# Mutating a minibinder against a Treponema dTTP/UTP pyrophosphatase

Our target was dTTP/UTP pyrophosphatase from Treponema: MEKLILASNSPRRKELLGVLGVPFDVVVPGCDESYPADTEPLSVPAVIARRKAEAVLGCVPAGSVVVAADTMVHFRGRLLGKPRDETEARGFISMLQGNVHDVVTGVAVSRGRRCDVVSVVTKVEFRSMDEADIEWNLSRGEWKDAAGAYKIQGAAACFVERIEGSYSNVVGLPISVVYDMLKKQGFDFR

We began with this minibinder: NNVKKSEIEGSAKRKLPGMSVEAIRYRRGGSLIVYVKEYADDSVSDKELEKLFIKVLKEVRAQ

Predicted starting complex, target first:
Amino acid sequence: MEKLILASNSPRRKELLGVLGVPFDVVVPGCDESYPADTEPLSVPAVIARRKAEAVLGCVPAGSVVVAADTMVHFRGRLLGKPRDETEARGFISMLQGNVHDVVTGVAVSRGRRCDVVSVVTKVEFRSMDEADIEWNLSRGEWKDAAGAYKIQGAAACFVERIEGSYSNVVGLPISVVYDMLKKQGFDFR
Amino acid sequence: NNVKKSEIEGSAKRKLPGMSVEAIRYRRGGSLIVYVKEYADDSVSDKELEKLFIKVLKEVRAQ
Repeated sequence: MEKLILASNSPRRKELLGVLGVPFDVVVPGCDESYPADTEPLSVPAVIARRKAEAVLGCVPAGSVVVAADTMVHFRGRLLGKPRDETEARGFISMLQGNVHDVVTGVAVSRGRRCDVVSVVTKVEFRSMDEADIEWNLSRGEWKDAAGAYKIQGAAACFVERIEGSYSNVVGLPISVVYDMLKKQGFDFR
Repeated sequence: NNVKKSEIEGSAKRKLPGMSVEAIRYRRGGSLIVYVKEYADDSVSDKELEKLFIKVLKEVRAQ
């Protein structure tokens, strides 16, 4: 069996890829994640995911299959990454509460000279949250390492009314899409 | 076994001239998906990748 590599140190992505039931190694990518301010927002996670995969391909055995991902929240033309501090986290949640936003995950799957790149957009609707709701959610500390300052699998689940799309995409790795991408690259895991 | 076709809000496909690089936009299970295939001899820059995304996204807005 060829080697499967996850180019991410995200615990959530490790758990999600683990759904496939096959061994994989983790290799943390070292690459530039910056992007011009005028970049089309829905392309940014895909561009970054591709850079991560390329950075890792040079560090792994020939024939390895590399999976990389990048996740951002998109709301009204703005990309919301991980908040710098609690004040910014409060601002993100205050913006998102009572609204529909996009979670955009880019995925790159590379093997040899082939790279498939995808952008997957899932809509998330938050119900209204009053000040006490917002402060309670922030007190849970889950905002610190999460795009848009929330984790759908955590306390913020109390405030998600519905999603249109993939739950695993919101968590950080759209596993149904990754499943198909691995098949298209000829990785035999079944 | 019948594979259920993804719900399609709209779809679009774009190719780069003279290259085997293409982007396709579609909806599957409620998610909007933009998929790009590339090969090393036809790999595109970050800007070219963005342009492919823009092309397929514009067609959604025109619909």

Every structure and binding effect here was computed, and none was measured.

## 1. p.Val36Ser

Against the target, the p.Val36Ser variant performed far worse in prediction than the starting design, which remained the current lead. Val36, in the binder's third strand, had paired backbone to backbone with target Val117. With serine, the binder could not be placed reliably. Serine can make the same backbone bond, so valine's hydrophobic, strand-favoring side chain was probably what mattered.

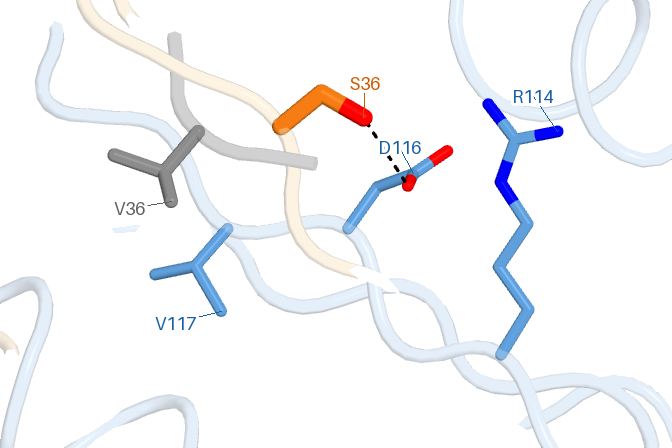
Close-up of p.Val36Ser with target Arg114, Asp116 and Val117, showing the old side chain in gray, the new one in orange and the target's residues in blue. In every panel, a dashed line is a polar contact in that particular model; only those that persist from model to model count as bonds in the text.

## 2. p.Glu38Arg

The way I saw it, p.Glu38Arg was a predicted loss for binding, and it was dropped. Further along that strand, Glu38 had formed a salt bridge with target Arg50, while leaning on target Cys115 and pairing with its backbone. Arginine kept none of this and set a positive charge beside Arg50, making repulsion a likely culprit.

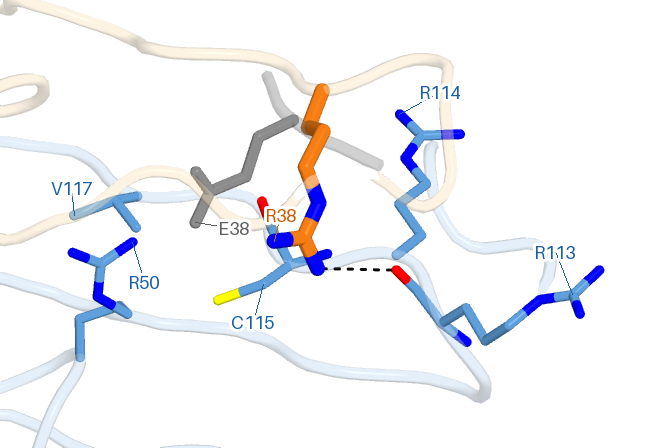
Close-up of p.Glu38Arg with target Arg50, Cys115 and Val117.

## 3. p.Ser45Met

Consider p.Ser45Met, which sharply worsened modelled binding and was discarded. Ser45, in the loop before the binder's helix, had hydrogen-bonded through its backbone to target Arg50. The methionine variant had no convincing binding position. Perhaps the loop needed a small polar residue to hold its shape.

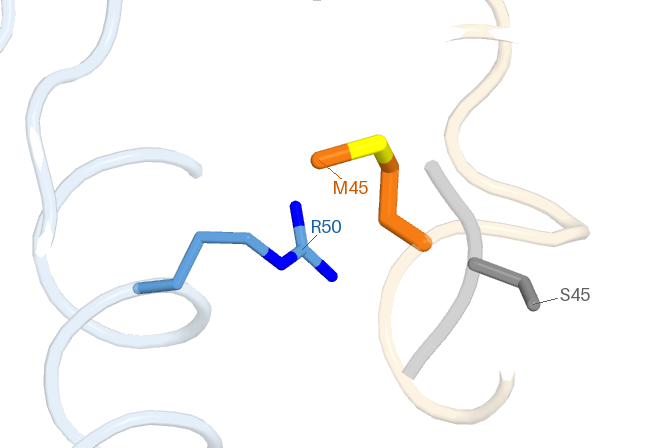
Close-up of p.Ser45Met with target Arg50.

## 4. p.Ser31Asn

Compared with the current lead, p.Ser31Asn produced tighter predicted binding and was carried forward. Early in the binder's third strand, Ser31 had hydrogen-bonded to target Thr122 and the backbone of target Ser166. Asparagine kept those bonds, added another to Ser166 and nestled against target Val120 and Gly165. Its amide, both donor and acceptor, apparently fitted this polar spot well enough to outweigh a lost contact between binder Glu50 and target Ser43.

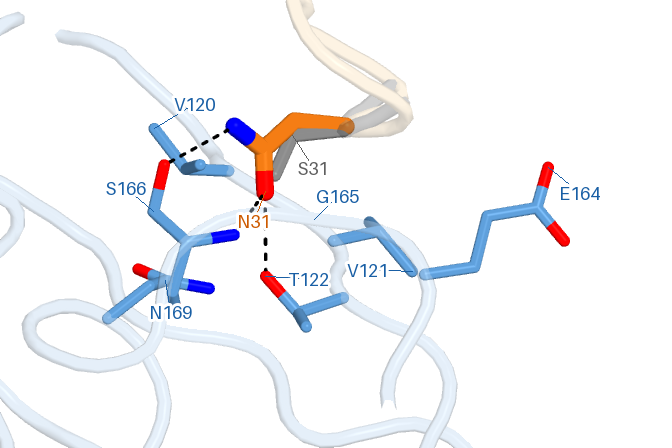
Close-up of p.Ser31Asn with target Val120, Thr122, Gly165 and Ser166.

## 5. p.Gly29His

According to the structural model, p.Gly29His greatly decreased binding, so the current lead stood. Gly29, in a binder loop, had only grazed target Gly165, yet histidine left the binder's placement uncertain. So faint a contact explains little; I suspected the turn needed glycine's backbone freedom.

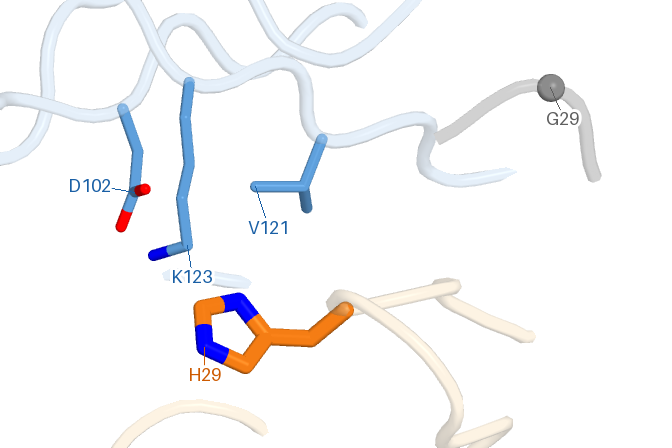
Close-up of p.Gly29His, with the variant laid onto the earlier design's pose and target Asp102, Val121 and Lys123 drawn.

## 6. p.Asn31His

The mutation p.Asn31His severely weakened predicted binding, and asparagine stayed. Histidine still lay against target Val120 and Gly165 and bonded to the Ser166 backbone, but lost asparagine's other hydrogen bonds to target Thr122 and Ser166. Elsewhere, binder Glu38 neared the like-charged target Glu54. Serine and asparagine had both reached Thr122, which suggested that the bulkier ring had the wrong geometry.

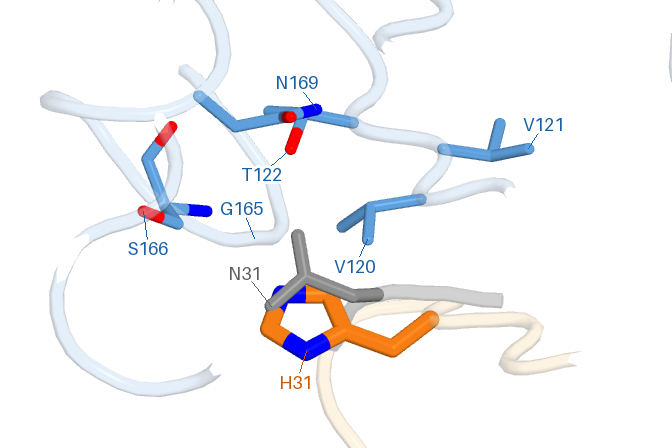
Close-up of p.Asn31His with target Val120, Thr122, Gly165 and Ser166.

## 7. p.Leu57Tyr

Against the target, the p.Leu57Tyr variant was predicted to perform worse than the current lead, and was set aside. Leu57, on the binder's helix, had rested on target Glu40 and Leu42. Tyrosine kept Leu42 and hydrogen-bonded to target Ser119, but lost Glu40. Binder Leu32 and Phe53 also stopped packing against target Val121 and Leu42, respectively. The larger ring may have cost more in fit than its hydroxyl earned.

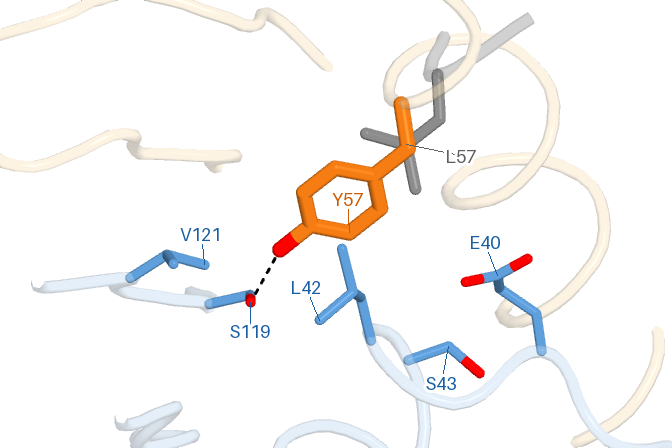
Close-up of p.Leu57Tyr with target Glu40, Leu42, Ser119 and Val121.

## 8. p.Tyr35Lys

As I read the model, p.Tyr35Lys was a heavy loss for binding, and it went no further. Midway along the binder's third strand, Tyr35 had hydrogen-bonded to target Asp116 and covered Asp116, Val118 and Met181. Lysine held only Val118. Binder Asn31 also lost a bond to target Ser166, and binder Asp41 slipped off target Arg113, so the damage may have spread along the interface.

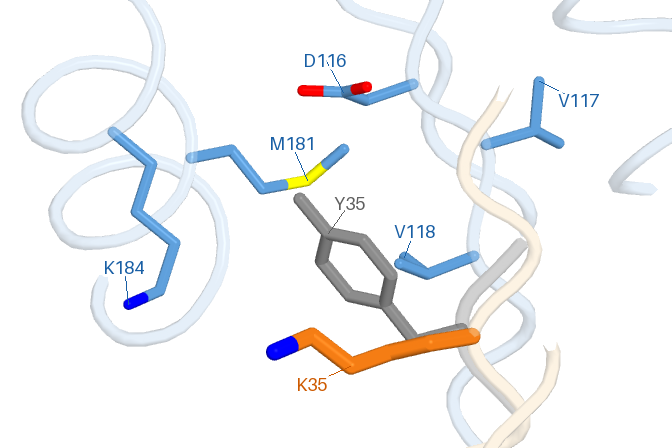
Close-up of p.Tyr35Lys with target Asp116, Val118 and Met181.

## 9. p.Arg28Pro

Take p.Arg28Pro, which worsened computed binding considerably and was rejected. Arg28, in the binder's second strand, had formed a salt bridge with target Asp180 at the start, but merely brushed it in the current lead. Proline made no lasting contact, and contacts elsewhere rearranged. Lacking a backbone NH, it may have distorted the strand.

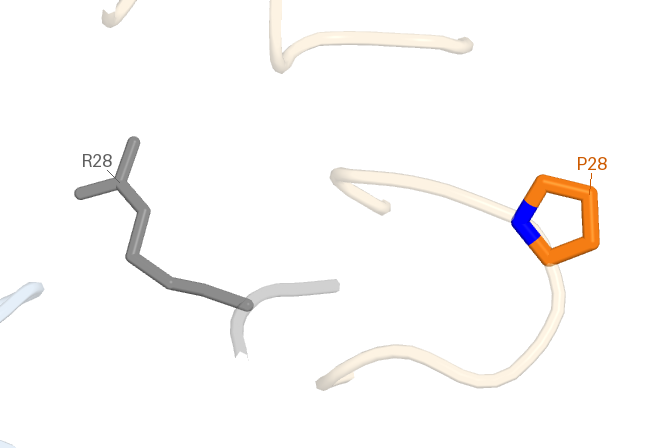
Close-up of p.Arg28Pro, with the old binder laid onto the new pose and no target residue near enough to draw.

## 10. p.Tyr35Arg

Set against the current lead, p.Tyr35Arg produced tighter modelled binding and joined Asn31 in the design. Like lysine, arginine kept target Val118 while giving up Asp116 and Met181. It even sat near the positive target Lys184, and binder Glu38 lost its backbone bond to target Cys115. These contacts did not explain the gain. Still, we learned that neither losing the ring nor adding a positive charge could alone account for lysine's result.

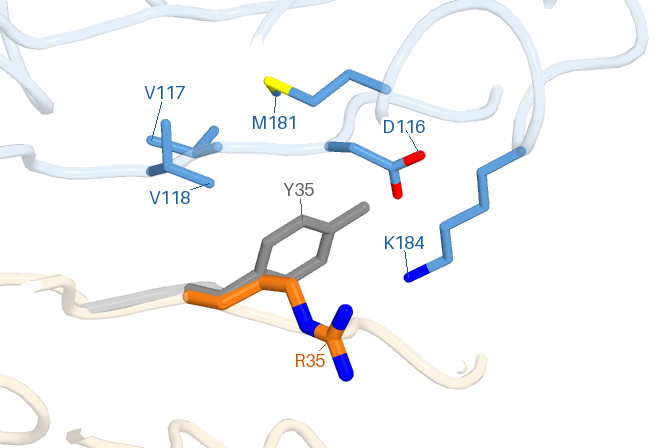
Close-up of p.Tyr35Arg with target Asp116, Val118, Met181 and Lys184.

## 11. p.Phe53Leu

According to the model, p.Phe53Leu decreased binding, so phenylalanine was retained. From the binder's helix, Phe53 had spanned target Leu42, Ser43, Ala46 and Ser119. Leucine reached only Ser43, and binder Glu50 and Leu57 both stopped packing on target Glu40. Being hydrophobic was apparently not enough without the ring's breadth.

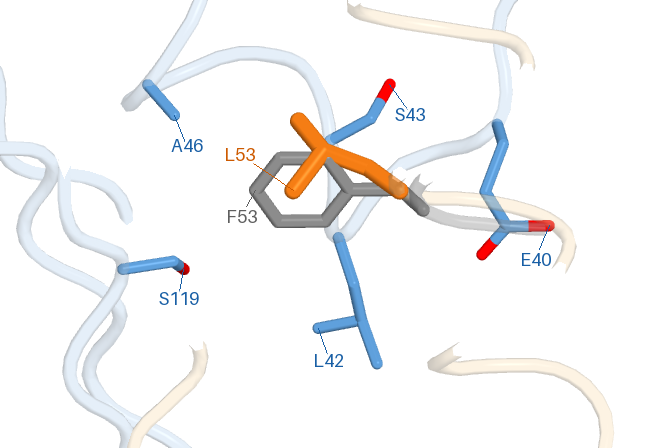
Close-up of p.Phe53Leu with target Glu40, Leu42, Ser43, Ala46 and Ser119.

## 12. p.Arg28Asn

The mutation p.Arg28Asn weakened predicted binding and was not kept. Arginine's faint touch on target Asp180 gave way to no persistent contact. A long positive side chain may have helped near that acid, and since asparagine cost less than proline, strand geometry probably counted too.

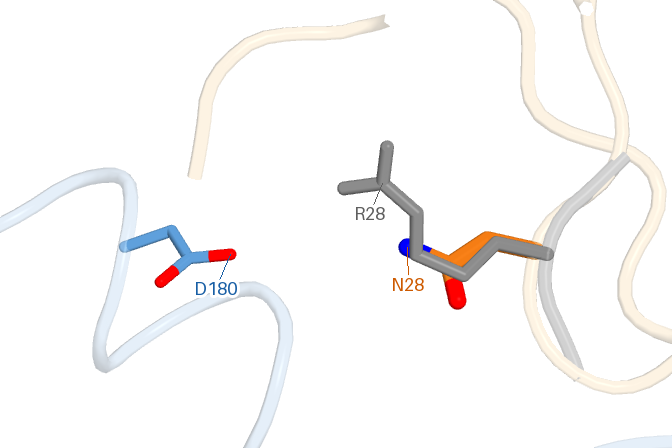
Close-up of p.Arg28Asn with target Asp180.

## 13. p.Glu50His

Against the target, the p.Glu50His variant fared far worse in the model than the current lead, which stayed in place. Glu50, on the binder's helix, had lain against target Thr39 and Glu40 and hydrogen-bonded to the Glu40 backbone. With histidine, no trustworthy complex emerged. Glutamate's reach or charge may have helped seat the helix.

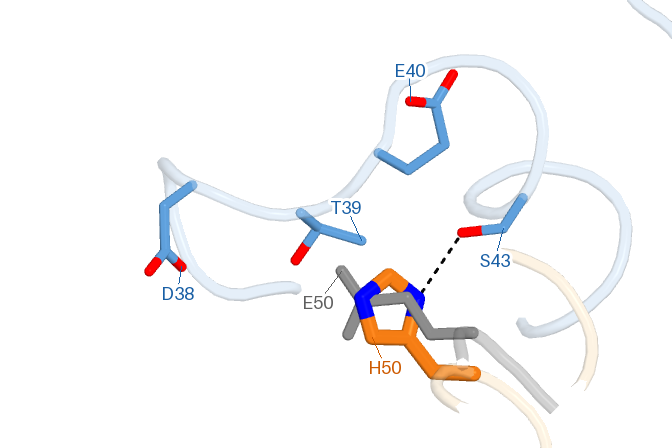
Close-up of p.Glu50His with target Thr39, Glu40 and Ser43.

## 14. p.Glu38Met

To my eye, p.Glu38Met was a large predicted gain for binding, and the variant became the current lead. Glutamate had been left with just its salt bridge to target Arg50. Methionine instead packed against Arg50 and target Cys115 and restored the Cys115 backbone bond.

The whole binder shifted. Target Arg113 gained packing from binder Tyr39, a backbone bond from binder Ala40 and a salt bridge from binder Asp42. Meanwhile, the backbones of binder Val44 and Ser45 released Arg50, and binder Leu32 stopped packing on target Val121. The salt bridge at position 38 was thus dispensable, and a flexible, neutral chain seemed to suit the site better than either charge.

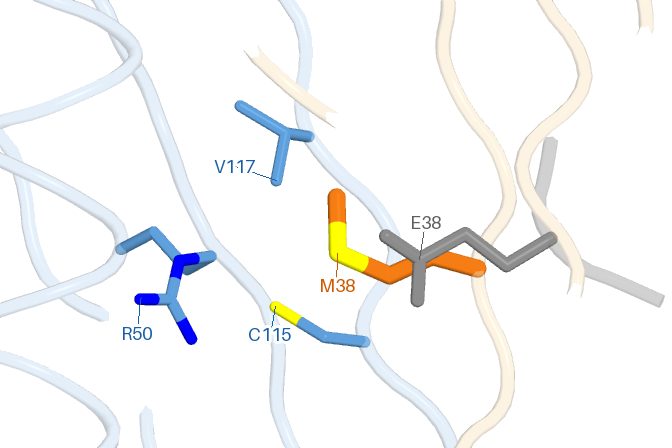
Close-up of p.Glu38Met with target Arg50, Cys115 and Val117.

## 15. p.Ile54Gln

Consider p.Ile54Gln, which greatly worsened expected binding and was abandoned. Ile54, on the binder's helix, had been tucked against target Pro36 and Val47. Glutamine found no stable partner, and binder Ala40 and Asp41 lost hold of target Arg113. A polar amide was probably a poor match for that nonpolar patch.

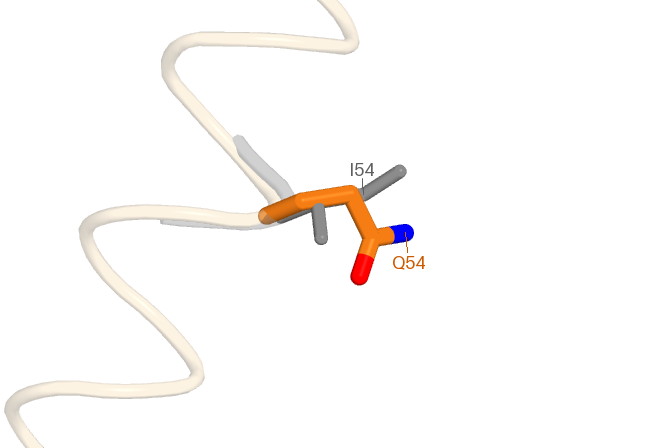
Close-up of p.Ile54Gln, with the old binder laid onto the new pose and no target residue near enough to draw.

## What the predictions favored

The best design came from step 14 and carried p.Ser31Asn, p.Tyr35Arg and p.Glu38Met. It was predicted to bind far better than the start, through a confidently modelled interface.

Its sequence was: NNVKKSEIEGSAKRKLPGMSVEAIRYRRGGNLIVRVKMYADDSVSDKELEKLFIKVLKEVRAQ

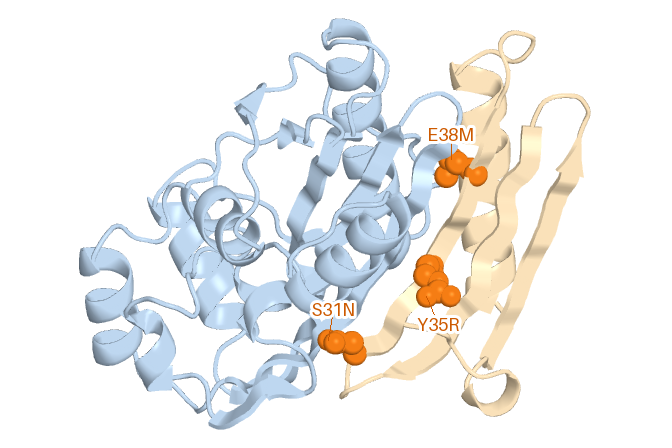
The whole final complex, with the target in pale blue, the binder in pale orange and the side chains that differ from the start as orange spheres.

So what did this target want? The predictions favored a binder strand, residues 31 to 40, paired with the target's backbone from Val121 to Arg113. Along it, they preferred a compact amide at 31 for target Thr122 and Ser166, hydrophobic valine at 36 over target Val117, and neutral methionine at 38 against target Arg50 and Cys115. At 35, arginine beat tyrosine and lysine trailed badly, for unclear reasons.

On the binder's helix, they favored a broad aromatic at 53, finally against target Ala46, Val47, Arg50 and Val117, with aliphatic residues at 54 and 57. Binder Glu50 ended up forming salt bridges with target Arg50 and Arg51.

They argued for keeping binder Arg28, Gly29 and Ser45, and for avoiding proline at 28, bulky rings at 29, 31 and 57, a positive charge at 38, and polar replacements at 36 and 54.